# A nanobody against an antiterminator Q family protein

The target was an antiterminator Q family protein from Gilliamella: MIETKVLLKMWSNSIIASGLPNASRPTIYNAPIANRQYLLDEEVERIERAMTDLFNDSPERHSLVKSAYIHKKSCSSIAKIVNCRTDKITLMLSEAEFFIRGRVIDYFKNR

Starting nanobody, numbered sequentially along the chain: DVQLQASGGGSVQAGGSLRLSCVASQNVSSFARLGWYRQVPGSQRERVALIKGGSITYAGSVEGRFTISRDNAKNSIYLQMNNLKPEDSAVYYCRASSYPEYWGQGTQVTVSS

Co-folded model of the target and the binder:
Amino acid sequence: MIETKVLLKMWSNSIIASGLPNASRPTIYNAPIANRQYLLDEEVERIERAMTDLFNDSPERHSLVKSAYIHKKSCSSIAKIVNCRTDKITLMLSEAEFFIRGRVIDYFKNR
Amino acid sequence: DVQLQASGGGSVQAGGSLRLSCVASQNVSSFARLGWYRQVPGSQRERVALIKGGSITYAGSVEGRFTISRDNAKNSIYLQMNNLKPEDSAVYYCRASSYPEYWGQGTQVTVSS
């Protein structure tokens, strides 16, 4: 399985691309996921299910993943906003990424 | 928070038609992905139709028979289902997502032979 950070960046890129006018993307790729820029529709939906699980487990860690990947904020920027140390934000984000990895690894392992 | 209200389900004979509606509590134009999904008991939900950006895709089993559309003025999406078959019987759910995703409560479609 590719790194979770890369997977989440592809997820964010795929959401942005879906909102663009004339944004036709192939719905079927034969290429390995590491060679693609975007996720397939079912891959996006799988990650969003994992994000829902994260919200139910920890709304705070879910909010960090949204800030980092959807809103593209750095850990230092997030730390300033919530008034805490950057290394605390980095650790919490890593925990959230590990949670997501555990939810999706069976699906993405052979992709 | 966004709420989706699905309606239009019912019982129909094979070959018949139904039109499903899903009304959103905010503009459907704000969502990157709008779709209809269906589920029979004991199975996972399957995507039936999806609007994303300027494109529409359908599951192969419904292509040519089902049409998804949206009406931004009414904050609604629709699924026109023609030439219905018994295997189309399921609970149909609408979905709207730019993340997070939102689901309607479902509407039952029953097609008898």
């Amino acid at each position: 399985m590719i790194e979770t950070k890369v997977l989440l960046k592809m997820w964010s890129n795929s959401i942005i691309a879906s909102g663009l006018p004339n944004a036709s993307r192939p719905t079927i790729y034969n290429a390995p996921i590491a060679n693609r820029q975007y996720l397939l529709d079912e891959e996006v939906e799988r990650i969003e299910r994992a994000m829902t699980d994260l919200f139910n487990d920890s709304p705070e860690r879910h909010s960090l993943v949204k800030s980092a990947y959807i809103h593209k904020k750095s850990c230092s920027s997030i730390a300033k906003i919530v008034n805490c140390r950057t290394d605390k934000i980095t650790l919490m984000l890593s925990e959230a990424e590990f949670f997501i990895r555990g939810r999706v690894i069976d699906y993405f392992k052979n992709r | 928070d966004v709420q989706l209200q699905a309606s239009g389900g019912g019982s129909v004979q094979a070959g018949g038609s139904l039109r499903l509606s899903c009304v959103a509590s905010q503009n459907v134009s704000s969502f990157a992905r709008l779709g209809w999904y269906r589920q029979v008991p004991g199975s996972q939900r399957e995507r039936v139709a999806l609007i994303k950006g300027g494109s529409i895709t359908y599951a192969g089993s419904v292509e040519g028979r089902f049409t998804i559309s949206r009406d931004n003025a009414k904050n609604s999406i629709y699924l026109q289902m023609n030439n219905l078959k018994p295997e189309d019987s399921a609970v149909y759910y609408c979905r709207a997502s730019s993340y997070p995703e939102y689901w309607g409560q479902g509407t039952q479609v029953t097609v008898s032979s």

Every structure here, and every gain, loss or lack of change in binding, was estimated by computation rather than measured.

## CDR1, CDR3 and the target's acidic face

The first mutant combined A32G, R33L, S55I and Y99T. Binder Arg33 had made a salt bridge with target Asp41, hydrogen-bonded to Ser18 and rested against Val44. The binder's Tyr99 had contacted target Trp11, Ile15 and Glu48, its Ala32 had grazed Ser18, and its Ser55 had lacked a steady partner. Predicted binding was far weaker, and no reliable complex emerged. Losing the charge or the ring could have mattered, but their effects could not be separated.

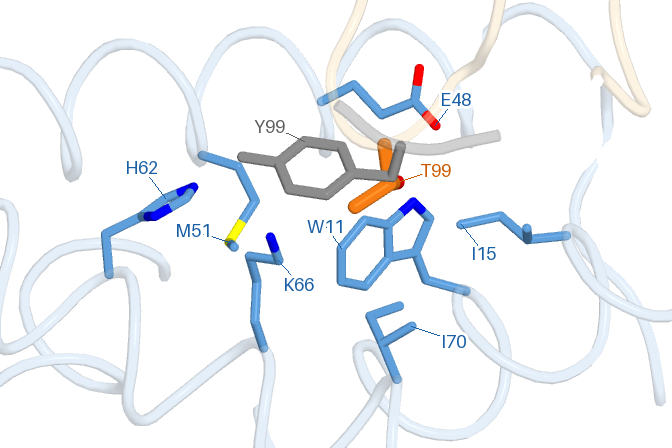
Y99T overlaid on the parent pose near target Trp11, Ile15 and Glu48, with the old side chain gray, the new one orange and target residues blue. In every panel, a dashed line is a polar contact in that particular model; a bond that most other predictions lack is treated as absent in the text.

R95Q altered a CDR3 arginine that had formed a salt bridge with target Glu48. This mutation was predicted to diminish binding sharply, leaving the nanobody's position uncertain. Glutamine can donate hydrogen bonds but is neutral and shorter, which suggested a need for arginine's charge or reach.

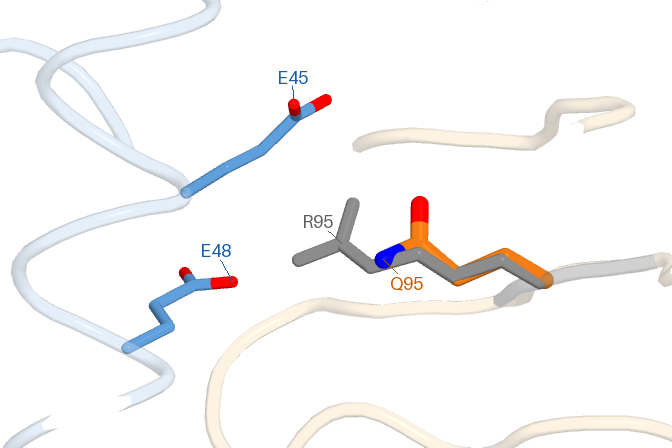
R95Q overlaid on the parent pose near target Glu45 and Glu48.

Y99D put a small acid in place of the ring lying against target Trp11, Ile15 and Glu48. The mutant was a better predicted binder and became the parent sequence. Binder Asp99 contacted target Trp11 and Met51, hydrogen-bonded to His62, and held Lys66 through both a salt bridge and a backbone hydrogen bond. Binder Glu101 also no longer sat close to the like charge of target Glu48. Better matching of charges probably contributed to the gain.

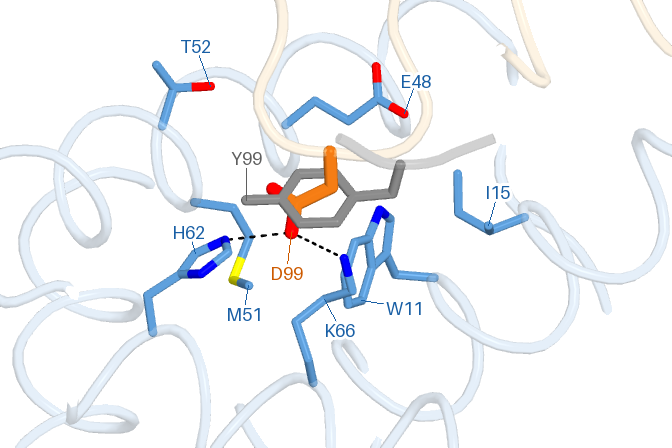
Y99D with target Trp11, Met51, His62 and Lys66.

R95P revisited the binder arginine paired with target Glu48. Predicted binding was much weaker than for the parent sequence, with no dependable docking. Like glutamine, proline could not supply the salt bridge, and it may also have distorted the backbone at the base of CDR3.

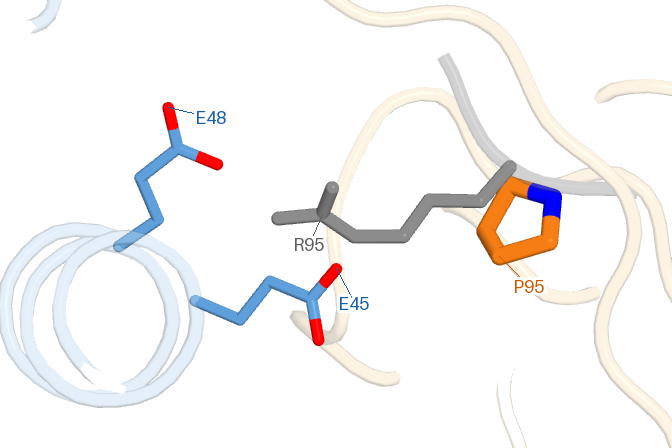
R95P overlaid on the parent pose near target Glu45 and Glu48.

## The binder's loops around target Asp41 and Thr52

A32G, K52L, S98R and E101L came together. Binder Lys52 had formed a salt bridge with target Asp41, while binder Glu101 had lain against Thr52 with a backbone hydrogen bond to it. The nanobody's Ala32 had only brushed target Ile15 and Ser18, and its Ser98 had made no lasting contact. This was a far poorer predicted binder, without a trustworthy pose. Leucine could not replace either charged side chain, though no single mutation could be blamed.

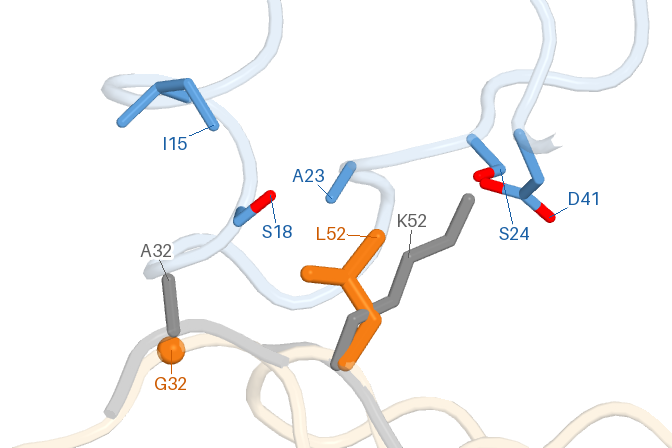
K52L and A32G overlaid on the parent pose near target Ile15, Ser18 and Asp41.

The next mutant carried R33F, G53W, S55N and E101Y. On the binder, Arg33 had engaged target Asp41 and Val44, Gly53 had shared a main-chain hydrogen bond with target Ser18, and Glu101 had met target Thr52. Binder Ser55 had been free of steady contacts. The combination was predicted to diminish binding greatly, and the model gave no reliable arrangement. The added rings may have crowded the interface while a salt bridge was removed.

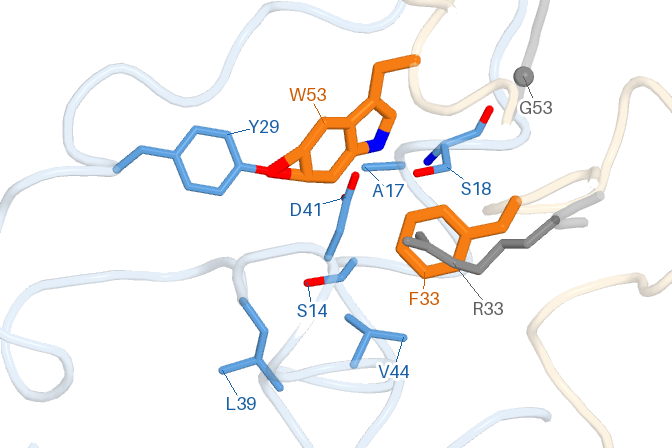
R33F and G53W with target Ser18, Asp41 and Val44.

R33W changed only the CDR1 arginine that paired with target Asp41 and leaned on Val44. Predicted binding became far weaker, and the complex was left unresolved. Tryptophan offered ample surface for a valine but no positive charge for an aspartate, so the salt bridge appeared to be the harder role to replace.

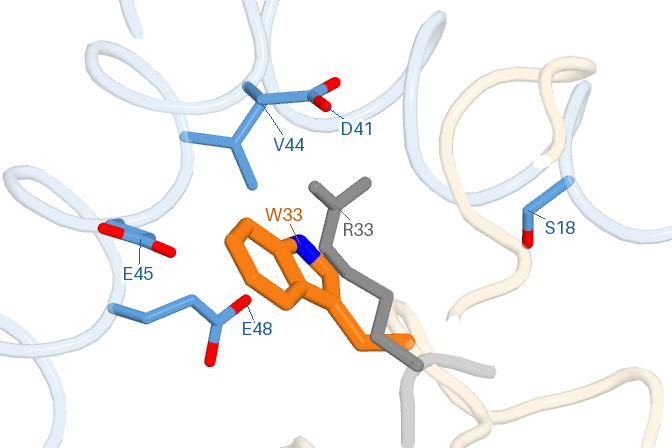
R33W with target Asp41, Val44 and Glu45.

R33H placed a smaller, polar ring at the same site facing target Asp41 and Val44. It too was a much poorer predicted binder that could not be docked reliably. Histidine is shorter than arginine and mostly uncharged at neutral pH, so it probably could not sustain the ion pair.

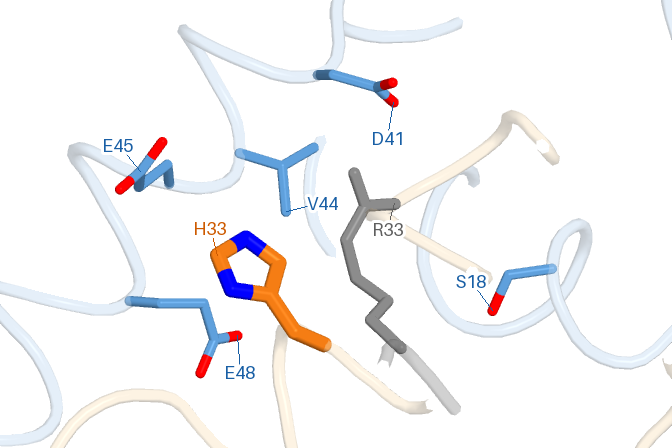
R33H with target Asp41, Val44 and Glu45.

S98R added a positive charge where the binder's serine had no consistent partner. Predicted binding was essentially unchanged, and the parent sequence was retained. Binder Arg98 barely reached target Lys66 and found no acid to pair with, suggesting that extra charge was of little use without a partner.

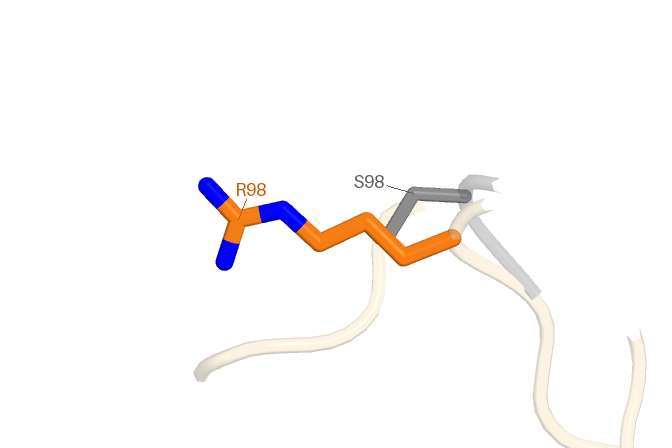
S98R, with no target residue close enough to be drawn.

E101A trimmed the CDR3 glutamate that rested on target Thr52 and made a backbone hydrogen bond to it. The mutation was predicted to diminish binding severely, and no credible pose remained. Alanine keeps the same backbone groups, so the glutamate side chain probably mattered through its charge or by positioning the loop.

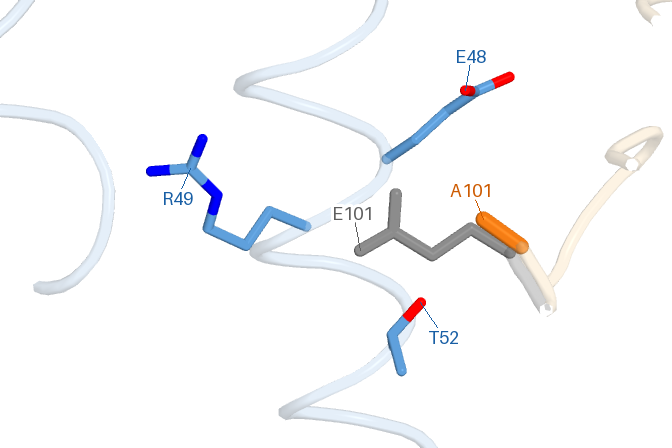
E101A with target Glu48, Arg49 and Thr52.

## CDR3 beside target Trp11 and Lys66, with the flanking loops

Another mutant joined A32G, L50F, T57P and D99S. Binder Asp99 had touched target Trp11, Met51, His62 and Lys66, forming a salt bridge with the last. The binder's Leu50 had pressed on target Asp41, its Thr57 had skimmed that residue, and its Ala32 had grazed target Ile15 and Ser18. Predicted binding was weaker.

Binder Ser99 still touched target Trp11 and made backbone hydrogen bonds to His62 and Lys66, but the salt bridge and the Met51 contact were gone. Binder Phe50 stayed on target Asp41, where binder Lys52 added packing. The nanobody's Pro57 had no steady contact, and its Gly32 only brushed target Ser18. The lost ion pair was a plausible cause, although it was not isolated.

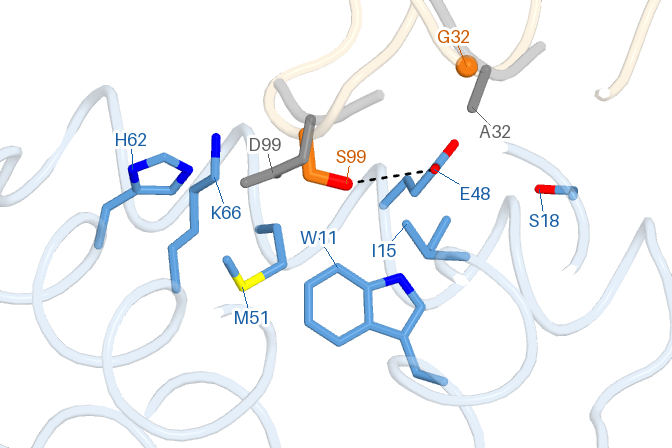
D99S and A32G with target Trp11, Ser18, His62 and Lys66.

A32E, G53K, D99L and E101N spanned all three loops. Binder Ala32 had lightly touched target Ile15 and Ser18, and binder Gly53 had bonded to the Ser18 backbone. In CDR3, Asp99 had engaged target Trp11, Met51, His62 and Lys66, and Glu101 had met target Thr52. The result was a far poorer predicted binder with no well-defined placement. Removing both CDR3 acids may have been costly, as may enlarging the small residues beside target Ser18.

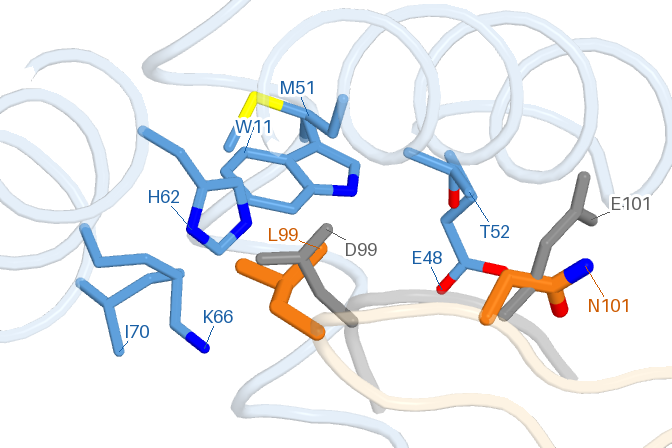
D99L and E101N overlaid on the parent pose near target Trp11, Thr52, His62 and Lys66.

R33Y replaced the arginine contacting target Asp41 and Val44 with a ring bearing a hydroxyl. Predicted binding was much weaker, and the pose was unreliable. A hydroxyl can donate a hydrogen bond to aspartate, but that apparently could not stand in for a full charge.

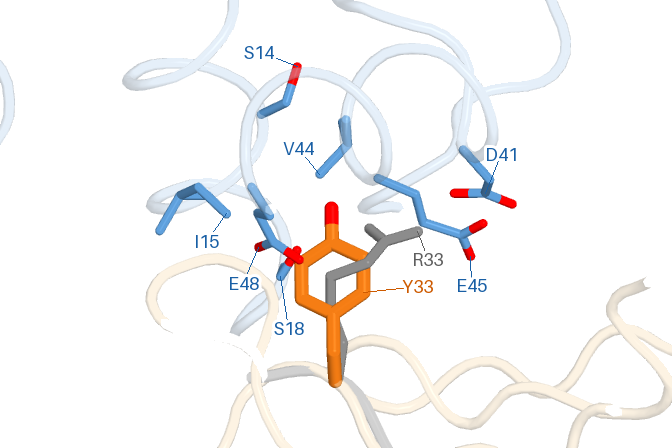
R33Y overlaid on the parent pose near target Ser18, Asp41 and Val44.

P100Q exchanged the CDR3 proline that sat against target Thr52 and Phe55. It was predicted to boost binding and joined Y99D in the parent sequence. Binder Gln100 kept both contacts while its neighbors shifted. Binder Glu101 gained a salt bridge with target Arg49 and stopped packing on Thr52, and binder Asp99 lost its packing on target Met51 and His62. The nanobody's Arg47 and Arg95 gained contact with target Asp41 and Glu45, respectively. Releasing proline's backbone constraint may have let the loop settle into better charge pairing.

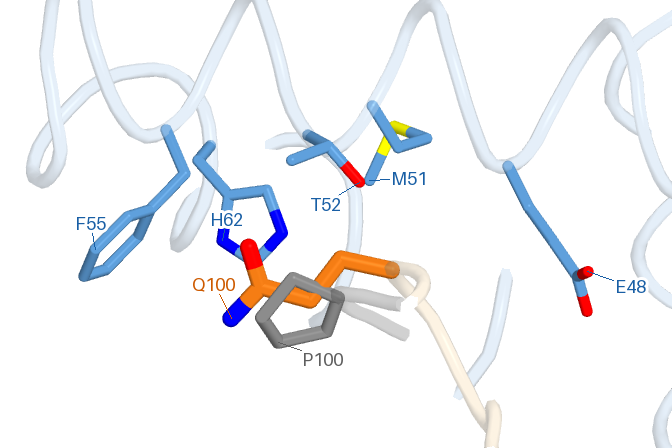
P100Q with target Thr52, Phe55 and His62.

## The CDR2 edge and the adjoining loops

S55L introduced a hydrophobic side chain where the binder's serine had no stable contact. Predicted binding stayed about the same, so the mutation was not kept. Binder Leu55 reached target Ser24, and binder Lys52 no longer lay near the like charge of target Arg25. However, binder Arg47 lost its packing on target Asp41, and the hydrogen bond from binder Asp99 to target His62 switched to a backbone one. These small changes may have offset each other.

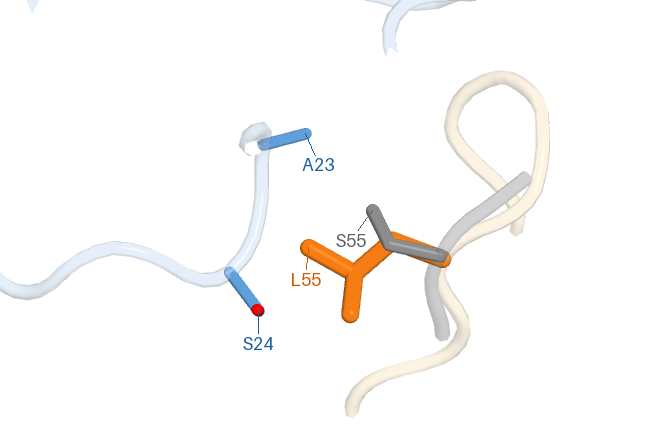
S55L with target Ala23 and Ser24.

R33G removed the whole side chain that had engaged target Asp41 and Val44. This mutant was a far poorer predicted binder, with no convincing complex. Since glycine fared as badly as the rings, crowding alone could not explain the losses here, and the missing arginine was the likelier cause.

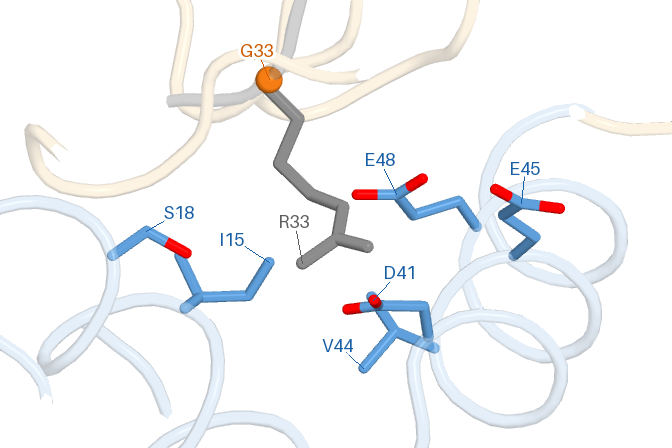
R33G overlaid on the parent pose near target Asp41, Val44 and Glu45.

G54E, S55L, S98L and D99Y were made together. Binder Gly54 and Ser55 had lacked steady contacts, and binder Ser98 had just grazed target Trp11, Ile15 and Glu48. Binder Asp99 had touched target Trp11, hydrogen-bonded to His62 and formed a salt bridge with Lys66. Predicted binding was stronger, and all four mutations entered the parent sequence.

The restored binder Tyr99 lay against target Trp11, Ile15, Lys66 and Ile70, and binder Gln100 now hydrogen-bonded to His62. The binder's Leu55 and Leu98 only brushed target Arg25 and Ile15, respectively, and its Glu54 had no steady partner. Binder Lys52 gained packing on target Asp41 as binder Arg47 lost it, and CDR2 gave up its contacts with target Ser18. Tyrosine had earlier been outdone by aspartate, but in the altered loop it may have covered this largely hydrophobic patch better. No mutation could be credited alone.

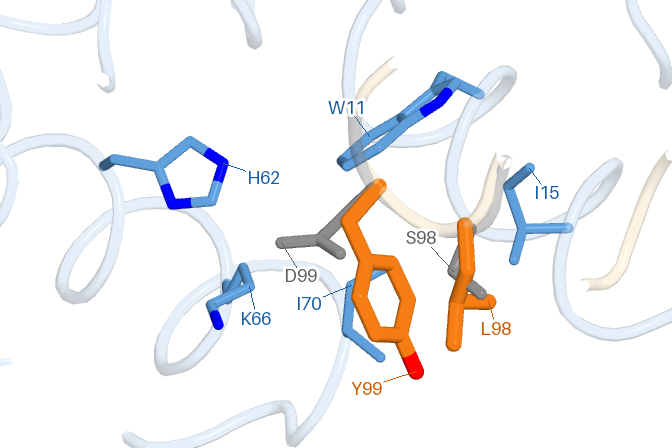
D99Y and S98L with target Trp11, Ile15, Lys66 and Ile70.

L50F enlarged the binder leucine resting on target Asp41. The mutant was neither a better nor a poorer predicted binder, and the parent sequence stood. Binder Phe50 kept the contact, while binder Lys52 lost its packing on the same aspartate. The ring apparently added little beside a charged partner.

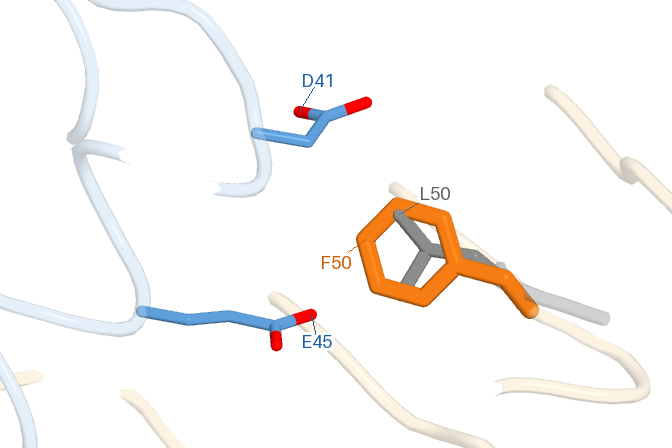
L50F with target Asp41 and Glu45.

R33Y was made again in the updated parent sequence, where the arginine still met target Asp41 and Val44. Once more it was predicted to diminish binding greatly, leaving no reliable pose. The changes in the other loops had apparently not relieved the need for this salt bridge.

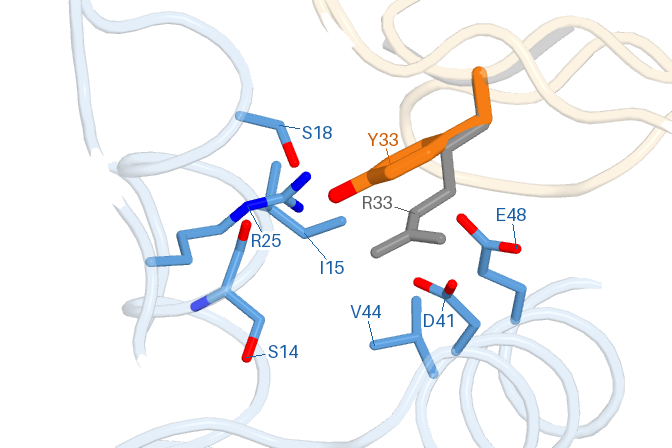
R33Y overlaid on the parent pose near target Asp41, Val44 and Glu48.

## The interface as a whole

The best design carried G54E, S55L, S98L and P100Q, with position 99 back at tyrosine. It was a far better predicted binder than the starting nanobody, and its interface was modelled with confidence.

Its sequence was: DVQLQASGGGSVQAGGSLRLSCVASQNVSSFARLGWYRQVPGSQRERVALIKGELITYAGSVEGRFTISRDNAKNSIYLQMNNLKPEDSAVYYCRASLYQEYWGQGTQVTVSS

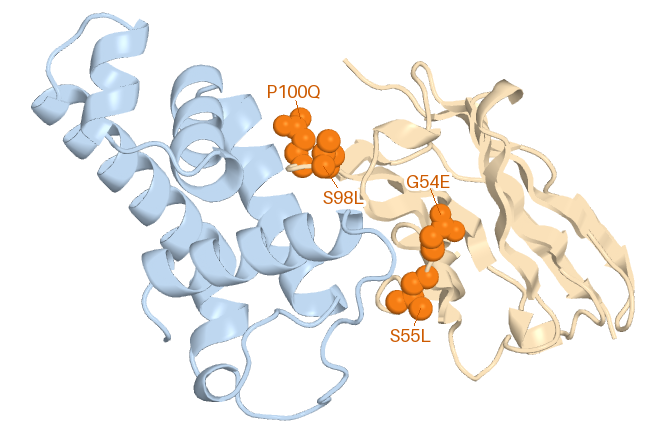
The final complex, with the target pale blue, the binder pale orange and side chains that differ from the start as orange spheres.

Above all, the predictions favored positive side chains facing the target's acidic helix. Binder Arg33 paired with target Asp41 and binder Arg95 with target Glu48, and neither tolerated any replacement tried. The binder's Lys52 also paired with target Asp41 and its Arg47 with Glu42 and Glu45, while its Tyr37 and Ser97 hydrogen-bonded to target Glu45 and Glu48, respectively. None of these supporting residues was tested alone.

In CDR3, the predictions favored an acid at 101 near target Arg49 and Thr52, and glutamine over proline at 100 beside target Phe55 and His62. Position 99 depended on context, with aspartate pairing with target Lys66 or tyrosine covering target Trp11, Ile15 and Ile70. Larger side chains at binder positions 50, 55 and 98 made little predicted difference on their own. The changes to avoid were those that stripped binder Arg33, Arg95 or Glu101 of their charge, and aromatic bulk at position 33 was no substitute for it.